Mutations at the interface between a three-helix minibinder and a RES domain-containing protein

The surface covered by the binder is a patch of helices, loops and a little strand, rich in tyrosine and proline, with several acidic side chains. It belongs to a RES domain-containing protein from Photobacterium, and the binder is a minibinder of 91 residues. Everything reported here, structures and outcomes alike, was computed from predicted models of the interface and not measured.

Target sequence: MITNLFRASPEIYLNNLDGKGGSYANGARWNPAGYPIVYLASSASTALLEMANYIPHPELVPDNYRLGRYEIPTNLIDTYDKSKLPKNWDEYPHPQSTQQIGKAWLDNGSNVALRLPSSAVPGGYDDIVIFNPCHPKAGELKFIEALPLAYSSRMFSGLSKD
Starting binder sequence: HHEERSEFYKKVKRIIKLLIEELKEKIKKGRFDSIFKEYFFDVIEMILKEIIEHDPDPEEFARMLMRRLEESDDGDTMLEILEKLLEKLEK

Computed backbone of the complex, before any changes:
Amino acid sequence: MITNLFRASPEIYLNNLDGKGGSYANGARWNPAGYPIVYLASSASTALLEMANYIPHPELVPDNYRLGRYEIPTNLIDTYDKSKLPKNWDEYPHPQSTQQIGKAWLDNGSNVALRLPSSAVPGGYDDIVIFNPCHPKAGELKFIEALPLAYSSRMFSGLSKD
Amino acid sequence: HHEERSEFYKKVKRIIKLLIEELKEKIKKGRFDSIFKEYFFDVIEMILKEIIEHDPDPEEFARMLMRRLEESDDGDTMLEILEKLLEKLEK
Repeated sequence: MITNLFRASPEIYLNNLDGKGGSYANGARWNPAGYPIVYLASSASTALLEMANYIPHPELVPDNYRLGRYEIPTNLIDTYDKSKLPKNWDEYPHPQSTQQIGKAWLDNGSNVALRLPSSAVPGGYDDIVIFNPCHPKAGELKFIEALPLAYSSRMFSGLSKD
Repeated sequence: HHEERSEFYKKVKRIIKLLIEELKEKIKKGRFDSIFKEYFFDVIEMILKEIIEHDPDPEEFARMLMRRLEESDDGDTMLEILEKLLEKLEK
């Protein structure tokens, strides 16, 4: 069984899965700095929502951005037990508590990927997937295609002043 | 062609204004993080490439501006730099 995963980024980076981008350099919600990691989304709409949380204006989306589609065997994705989430998991700025969860999972090395809630969706009903590029089976995550990334103007019409 | 250049710079100024507002919001809400910085610099690179390719007259200023933004980790400093860019483009 195969699972699709998604990421919005400049096209030139879509097939780079070494995990040494900005979240490696500076840390992010689920990793401290210095941990190779890739953040993916469980659906195309979640990937777009994650990006829209930072760039809610279609005119700000650079023209080299694409939606990347990836495939991975479903059994290589663990699911985090949401009953163990810290209460502040979705705060901004991100707490150290969620970074410690991702660090422990990366250090354990038990699987290739871990499904976690997206902070872009209230209540955590959509998921992101963190990918460990250092796992022995990391090569099972395959970049498949780059798709056009275009926001619908209707999605952002409430942000327009006219 | 004057009309095409005018419309181009009108679009660039609008994009810079939107980016300034987003930068202010991210600073205020504590969301000026590594993820936003990646998006921010990708947008800036797009803007500066377009300016240099369409009208090289501000090229030296644009390149110096990119360097100052890259050397800054402080959101307030980045905001000041963008506001200066907008002022120059409105002249």

In the starting model, two binder helices and the loop between them met the target. Binder helix 2 carried most of the contact. Its Y39 lay against target residues M51, Y54, I55 and Y65, I35 and F36 packed on target Y54, D42 hydrogen-bonded to target Y65, and M46 rested on target P62. On binder helix 1, R14 formed a salt bridge with target E59, and L18 packed on target H57, E59 and L60. In the loop, binder R31 packed on target Y92. Each mutant below was compared with the parent sequence, meaning the best design found up to that point.

1. The first mutant carried Y39→M, in the middle of binder helix 2. The tyrosine had packed on target M51, Y54, I55 and Y65. Binding to the target under Y39→M was predicted to be greatly impaired, and the parent sequence was kept. The model no longer placed the binder reliably, so there were no new contacts to interpret and the cause stayed open.

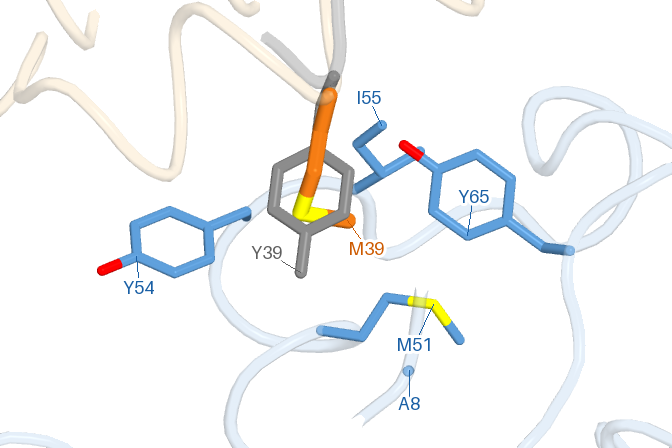
Close-up of Y39→M with target residues M51, Y54, I55 and Y65; the old side chain is gray, the new one orange and the target's residues blue. These views use one predicted model apiece and draw its polar contacts as dashes; the text counts only contacts that most of the models share.

2. The same tyrosine was next replaced by an acid, Y39→E, facing the same four target residues. Scoring Y39→E suggested much poorer binding to the target, and the parent sequence again stood. No trustworthy arrangement of the complex emerged. A likely reason is that glutamate brought a negative charge to a largely apolar, aromatic site that offered it no positive partner.

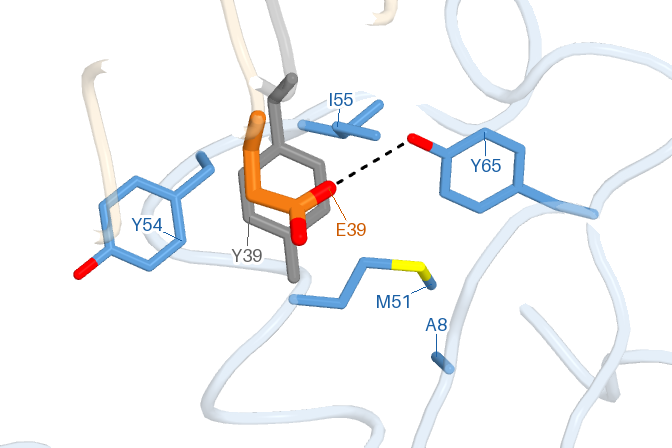
Close-up of Y39→E with target residues M51, Y54, I55 and Y65.

3. The third mutant carried F36→R, near the start of binder helix 2, where the phenylalanine had packed on target Y54. Engineered into the parent sequence, the mutation was predicted to loosen binding to the target severely, and it was not carried forward. With no dependable model of the bound state, the contacts could not say why.

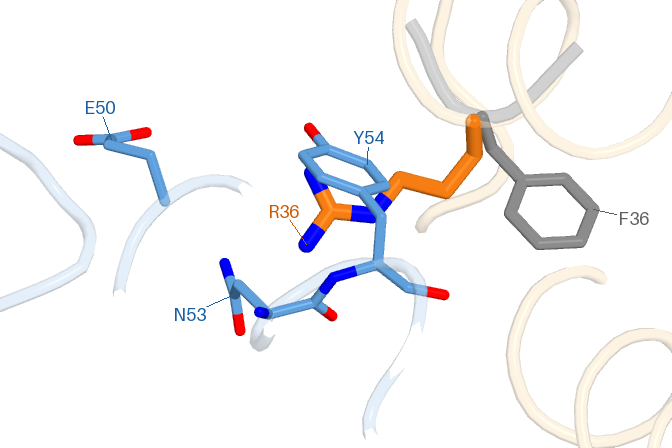
Close-up of F36→R, laid onto the earlier design's pose, with target residues N53 and Y54.

4. Three mutations on binder helix 2 were then combined: F36→R/Y39→F/D42→Y. In the parent sequence F36 packed on target Y54, Y39 covered M51, Y54, I55 and Y65, and D42 touched P10 and Y65, with a hydrogen bond to Y65. With the triple mutation in place, the target was predicted to be engaged far worse than by the parent sequence, which was retained. The binder's position could not be modelled with confidence, and the result can be assigned to no single mutation.

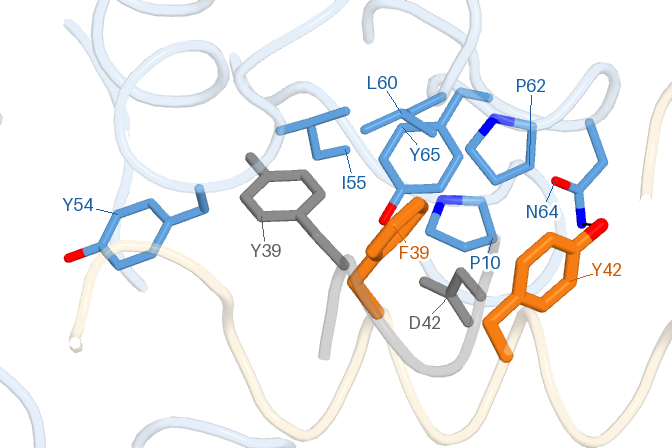
Close-up of Y39→F and D42→Y with target residues P10, Y54, I55, L60 and Y65.

5. This mutant paired L19→A on binder helix 1 with M46→Y on binder helix 2. L19 had only grazed target L60, while M46 had packed on target P62. With L19→A/M46→Y, the predicted affinity of the binder for the target rose, and the double mutant became the parent sequence. A19 still made only slight contact with L60. Y46 packed on target P62 and D63 and hydrogen-bonded to D63, and binder D33 gained contact with target Y92, although E22, K26 and E38 each lost a contact. The tyrosine's added polar group may have helped beside the aspartate, but the two mutations were not separated.

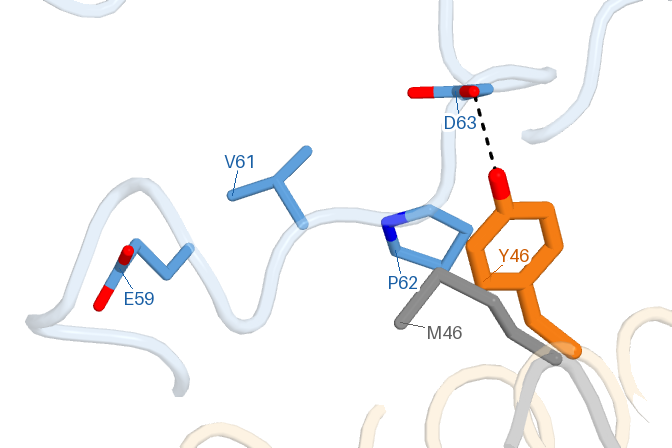
Close-up of M46→Y with target residues V61, P62 and D63.

6. Y39→M was now tried in the new parent sequence, where Y39 still packed on target M51, Y54, I55 and Y65. For Y39→M on the target, the computed verdict was a probable improvement, and the mutation was carried forward. M39 kept its packing on M51, Y54 and I55 but lost Y65. Binder K26 gained packing on target Y54 and a hydrogen bond to its backbone, while D33 lost its contacts with Y92. Methionine is apolar and flexible, which plausibly suited this site. Why the same mutation had failed without L19→A/M46→Y is not explained by the contacts.

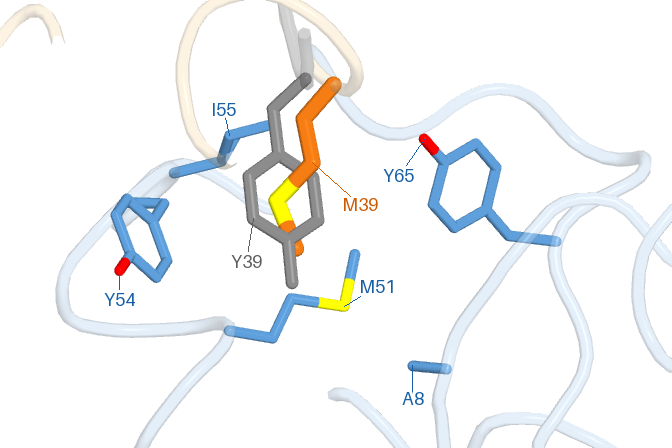
Close-up of Y39→M in the later parent sequence, with target residues M51, Y54, I55 and Y65.

7. The next mutant carried I35→G/F36→M, at neighbouring positions on binder helix 2 that both packed on target Y54. Binding to the target under this pair was predicted to be impaired, and the parent sequence stayed. G35 hardly met Y54, though M36 still packed on it. Binder K26 lost its contacts with target N53 and Y54, while D42 and V43 gained packing on P10 and P62. Glycine's lack of a side chain may have cost apolar contact, but the pair was tested only together.

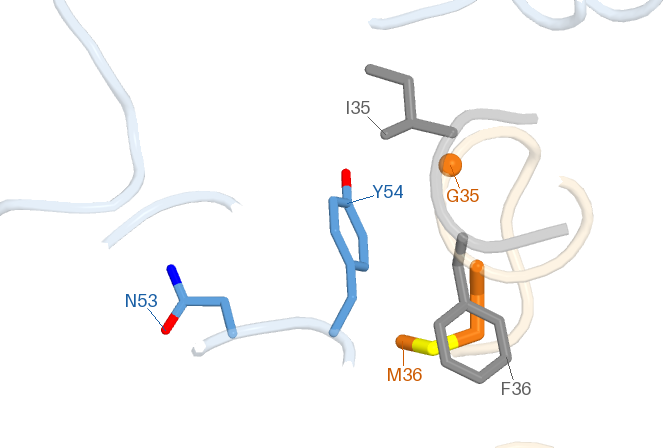
Close-up of I35→G and F36→M with target residues N53 and Y54.

8. R14→A/F36→I/D42→S changed both binder helices. R14 had formed a salt bridge with target E59, F36 had packed on Y54, and D42 had packed on and hydrogen-bonded to Y65. Scoring the triple mutant suggested much poorer binding to the target, so the parent sequence was unchanged. The model was too uncertain to yield contacts. Alanine cannot pair with the charge of E59, which may have contributed, but the three effects cannot be told apart.

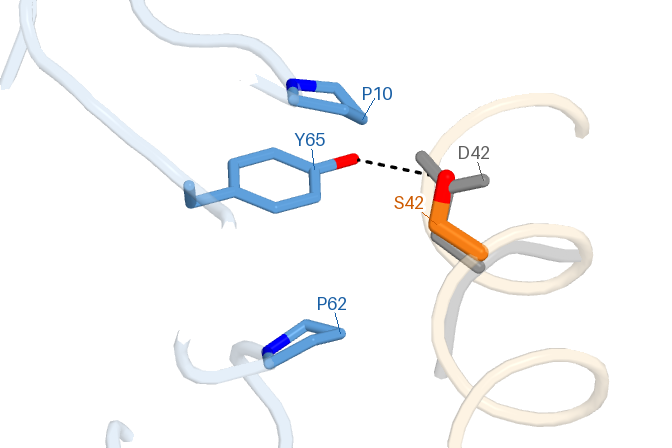
Close-up of D42→S with target residues P10, P62 and Y65.

9. R31→N/K37→G/Y46→T touched the loop and both ends of the helix 2 contact. R31 had packed on target Y92, K37 had brushed N26, and Y46 had packed on P62 and D63. Engineered into the parent sequence, the three mutations were predicted to loosen binding to the target severely, and they were dropped. N31 made only faint contact with Y92 and P93, G37 had no lasting partner, and T46 kept P62 but not D63. Smaller side chains at all three positions probably reduced the contact, with the shares unknown.

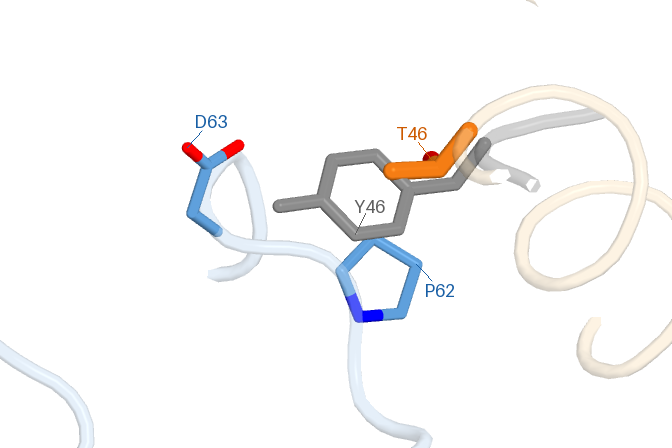
Close-up of Y46→T with target residues P62 and D63.

10. F36→R/M39→F/D42→Y placed the same three residues as in the fourth mutant into the current parent sequence. There F36 packed on target Y54, M39 on M51, Y54 and I55, and D42 packed on and hydrogen-bonded to Y65. With the triple mutation in place, the target was predicted to be engaged better than by the parent sequence, and all three mutations were carried forward. R36 packed on Y54 and Y92 and hydrogen-bonded to Y92 and to the backbone of N53. F39 covered Y54, I55, P56, L60, V61 and Y65, and Y42 packed on P10, Y13 and Y65. K26 lost its contacts with N53 and Y54. Added aromatic surface probably suited this tyrosine- and proline-rich patch, though no mutation can be credited alone. This set had failed in the starting sequence, which lacked L19→A/M46→Y.

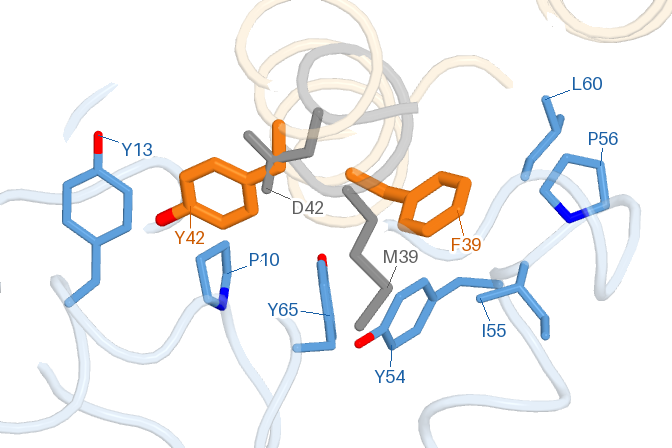
Close-up of M39→F and D42→Y with target residues P10, Y13, Y54, I55, P56, L60 and Y65.

11. S34→N/I35→N/Y46→I altered three positions on binder helix 2. S34 had packed on target N26 and hydrogen-bonded to the backbone of G27, I35 had packed on Y54, and Y46 had packed on P62, D63 and N64, with a hydrogen bond to D63. With these mutations, the predicted affinity of the binder for the target fell sharply, and the parent sequence remained. No credible binding arrangement was recovered. Isoleucine cannot hydrogen-bond to D63 through its side chain, which is one possible cause among three changes.

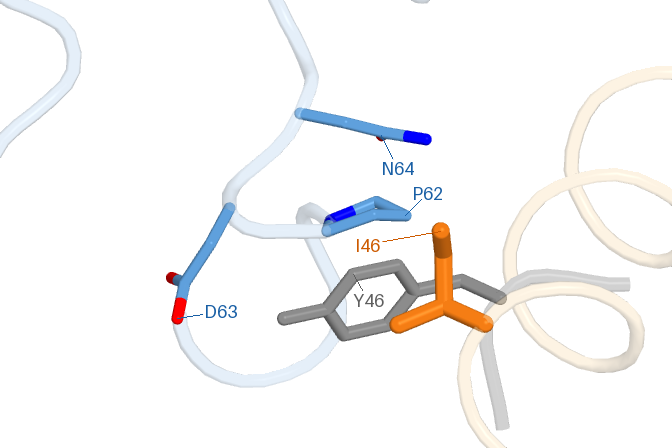
Close-up of Y46→I, laid onto the earlier design's pose, with target residues P62, D63 and N64.

12. R14→H/R31→K made two milder substitutions. R14 had its salt bridge with target E59, while R31 packed on Y92 and hydrogen-bonded to it through the binder's own backbone. For this pair on the target, the prediction was a probable impairment, and neither mutation was kept. H14 made a hydrogen bond to E59 in place of the salt bridge, and K31 preserved both contacts with Y92. Binder E22 gained contact with H57, but K37 lost its hydrogen bond to N26 and F39 its packing on P56. Histidine is mostly uncharged near neutral pH, so a weaker pairing with E59 may have mattered.

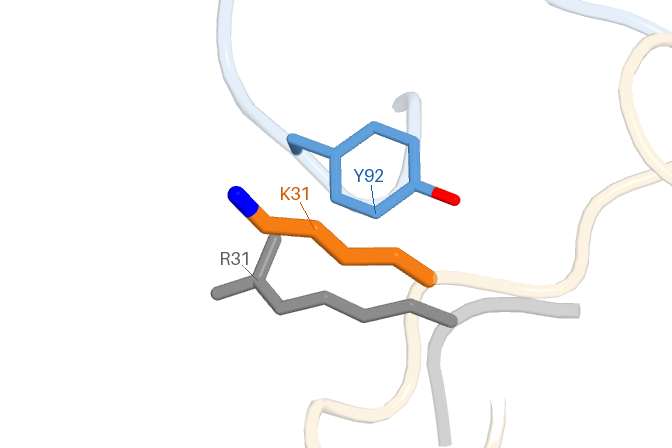
Close-up of R31→K with target residue Y92.

13. R31→L/S34→V changed the loop and the first turn of binder helix 2. R31 had its packing and backbone hydrogen bond with target Y92, and S34 packed on N26 and hydrogen-bonded to the backbone of G27. Binding to the target under R31→L/S34→V was predicted to be greatly impaired, leaving the parent sequence in place. L31 scarcely met Y92. V34 packed on G22, N26 and A28 but lost the hydrogen bond, which valine's side chain cannot make. A new salt bridge between binder K11 and target D63 did not offset the combined change.

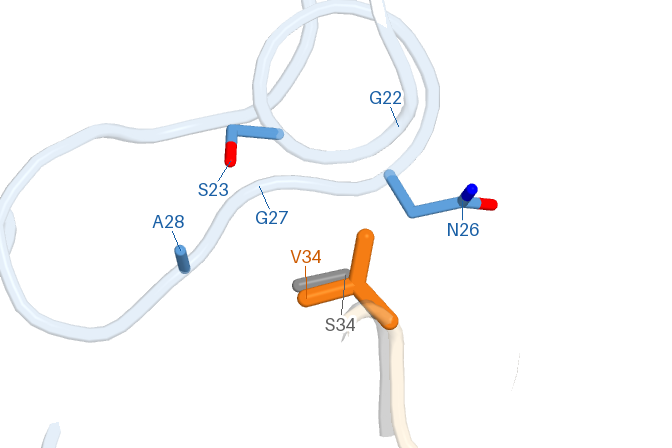
Close-up of S34→V with target residues G22, N26, G27 and A28.

14. F40→Y was a single mutation on binder helix 2, at a phenylalanine that packed on target P56. Scoring F40→Y suggested poorer binding to the target, and the phenylalanine was kept. Y40 made only marginal contact with L60. Binder F39 lost P56 and V43 lost L60, while K11 gained a salt bridge with D63. The added hydroxyl may have been unwelcome in apolar surroundings.

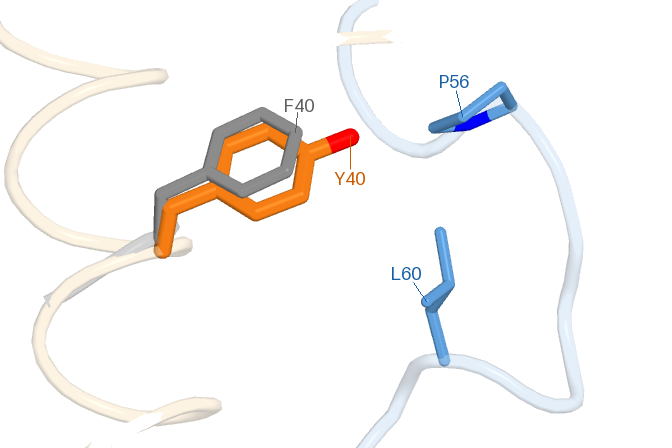
Close-up of F40→Y with target residues P56 and L60.

15. F39→V shortened the side chain that had packed on target Y54, I55, P56, L60, V61 and Y65. Engineered into the parent sequence, the mutation was predicted to loosen binding to the target severely, and it was rejected. The complex could not be placed with any assurance. Valine is smaller and has no ring, so it probably could not cover the same surface.

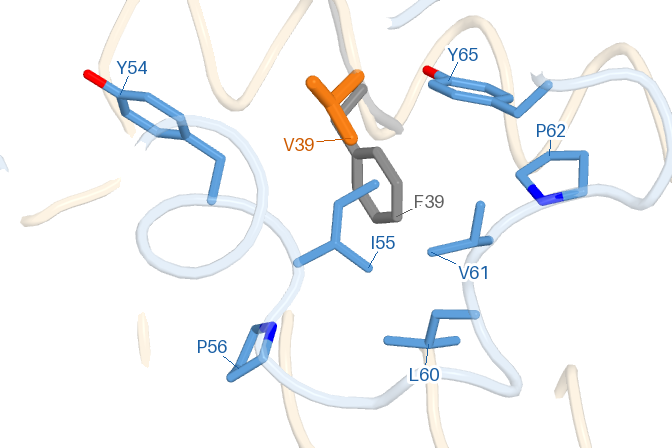
Close-up of F39→V with target residues Y54, I55, P56, L60, V61 and Y65.

The overall best was therefore the tenth mutant, which differed from the starting sequence by L19→A/F36→R/Y39→F/D42→Y/M46→Y and was predicted to bind far better than it.

Final binder sequence: HHEERSEFYKKVKRIIKLAIEELKEKIKKGRFDSIRKEFFFYVIEYILKEIIEHDPDPEEFARMLMRRLEESDDGDTMLEILEKLLEKLEK

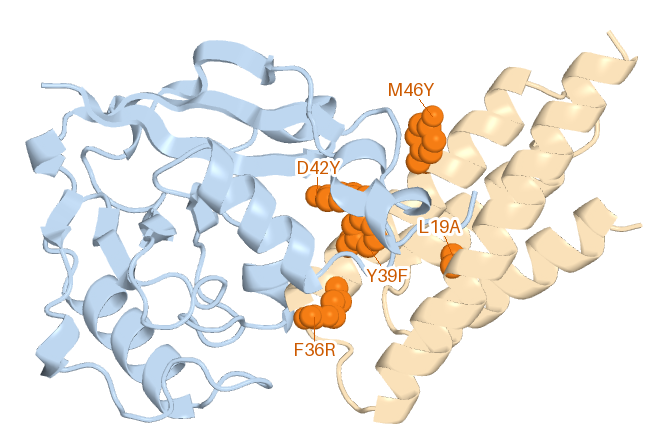
The whole final complex, with the target pale blue, the binder pale orange and the side chains that differ from the start shown as orange spheres.

What this target appears to want, as far as the predictions go, is a binder helix with a broad apolar and aromatic face, bordered by polar groups that meet specific partners. Binder position 39 is central. It favors a large apolar side chain, with phenylalanine in the best design and methionine accepted in one background, while glutamate and valine were strongly disfavored. Position 40 favors phenylalanine over tyrosine. Tyrosine at 42, over target P10, Y13 and Y65, and arginine at 36, near N53, Y54 and Y92, belong to the best design, but they succeeded only together with phenylalanine at 39 and after L19→A/M46→Y.

Tyrosine at 46 suits target P62 and D63, and its replacements by threonine and isoleucine both came in groups that did much worse. Likewise, the predictions favor keeping arginine at 14 for target E59, arginine at 31 for Y92, serine at 34 for the backbone of G27 and isoleucine at 35 for Y54, although every change there was tested alongside others. The things to avoid are a negative charge or a short side chain at 39 and, more tentatively, the loss of the charge at 14 or of the apolar side chain at 35. The broadest lesson is that background matters: Y39→M, and the trio of arginine, phenylalanine and tyrosine at 36, 39 and 42, were each predicted to fail in one parent sequence and to help in another.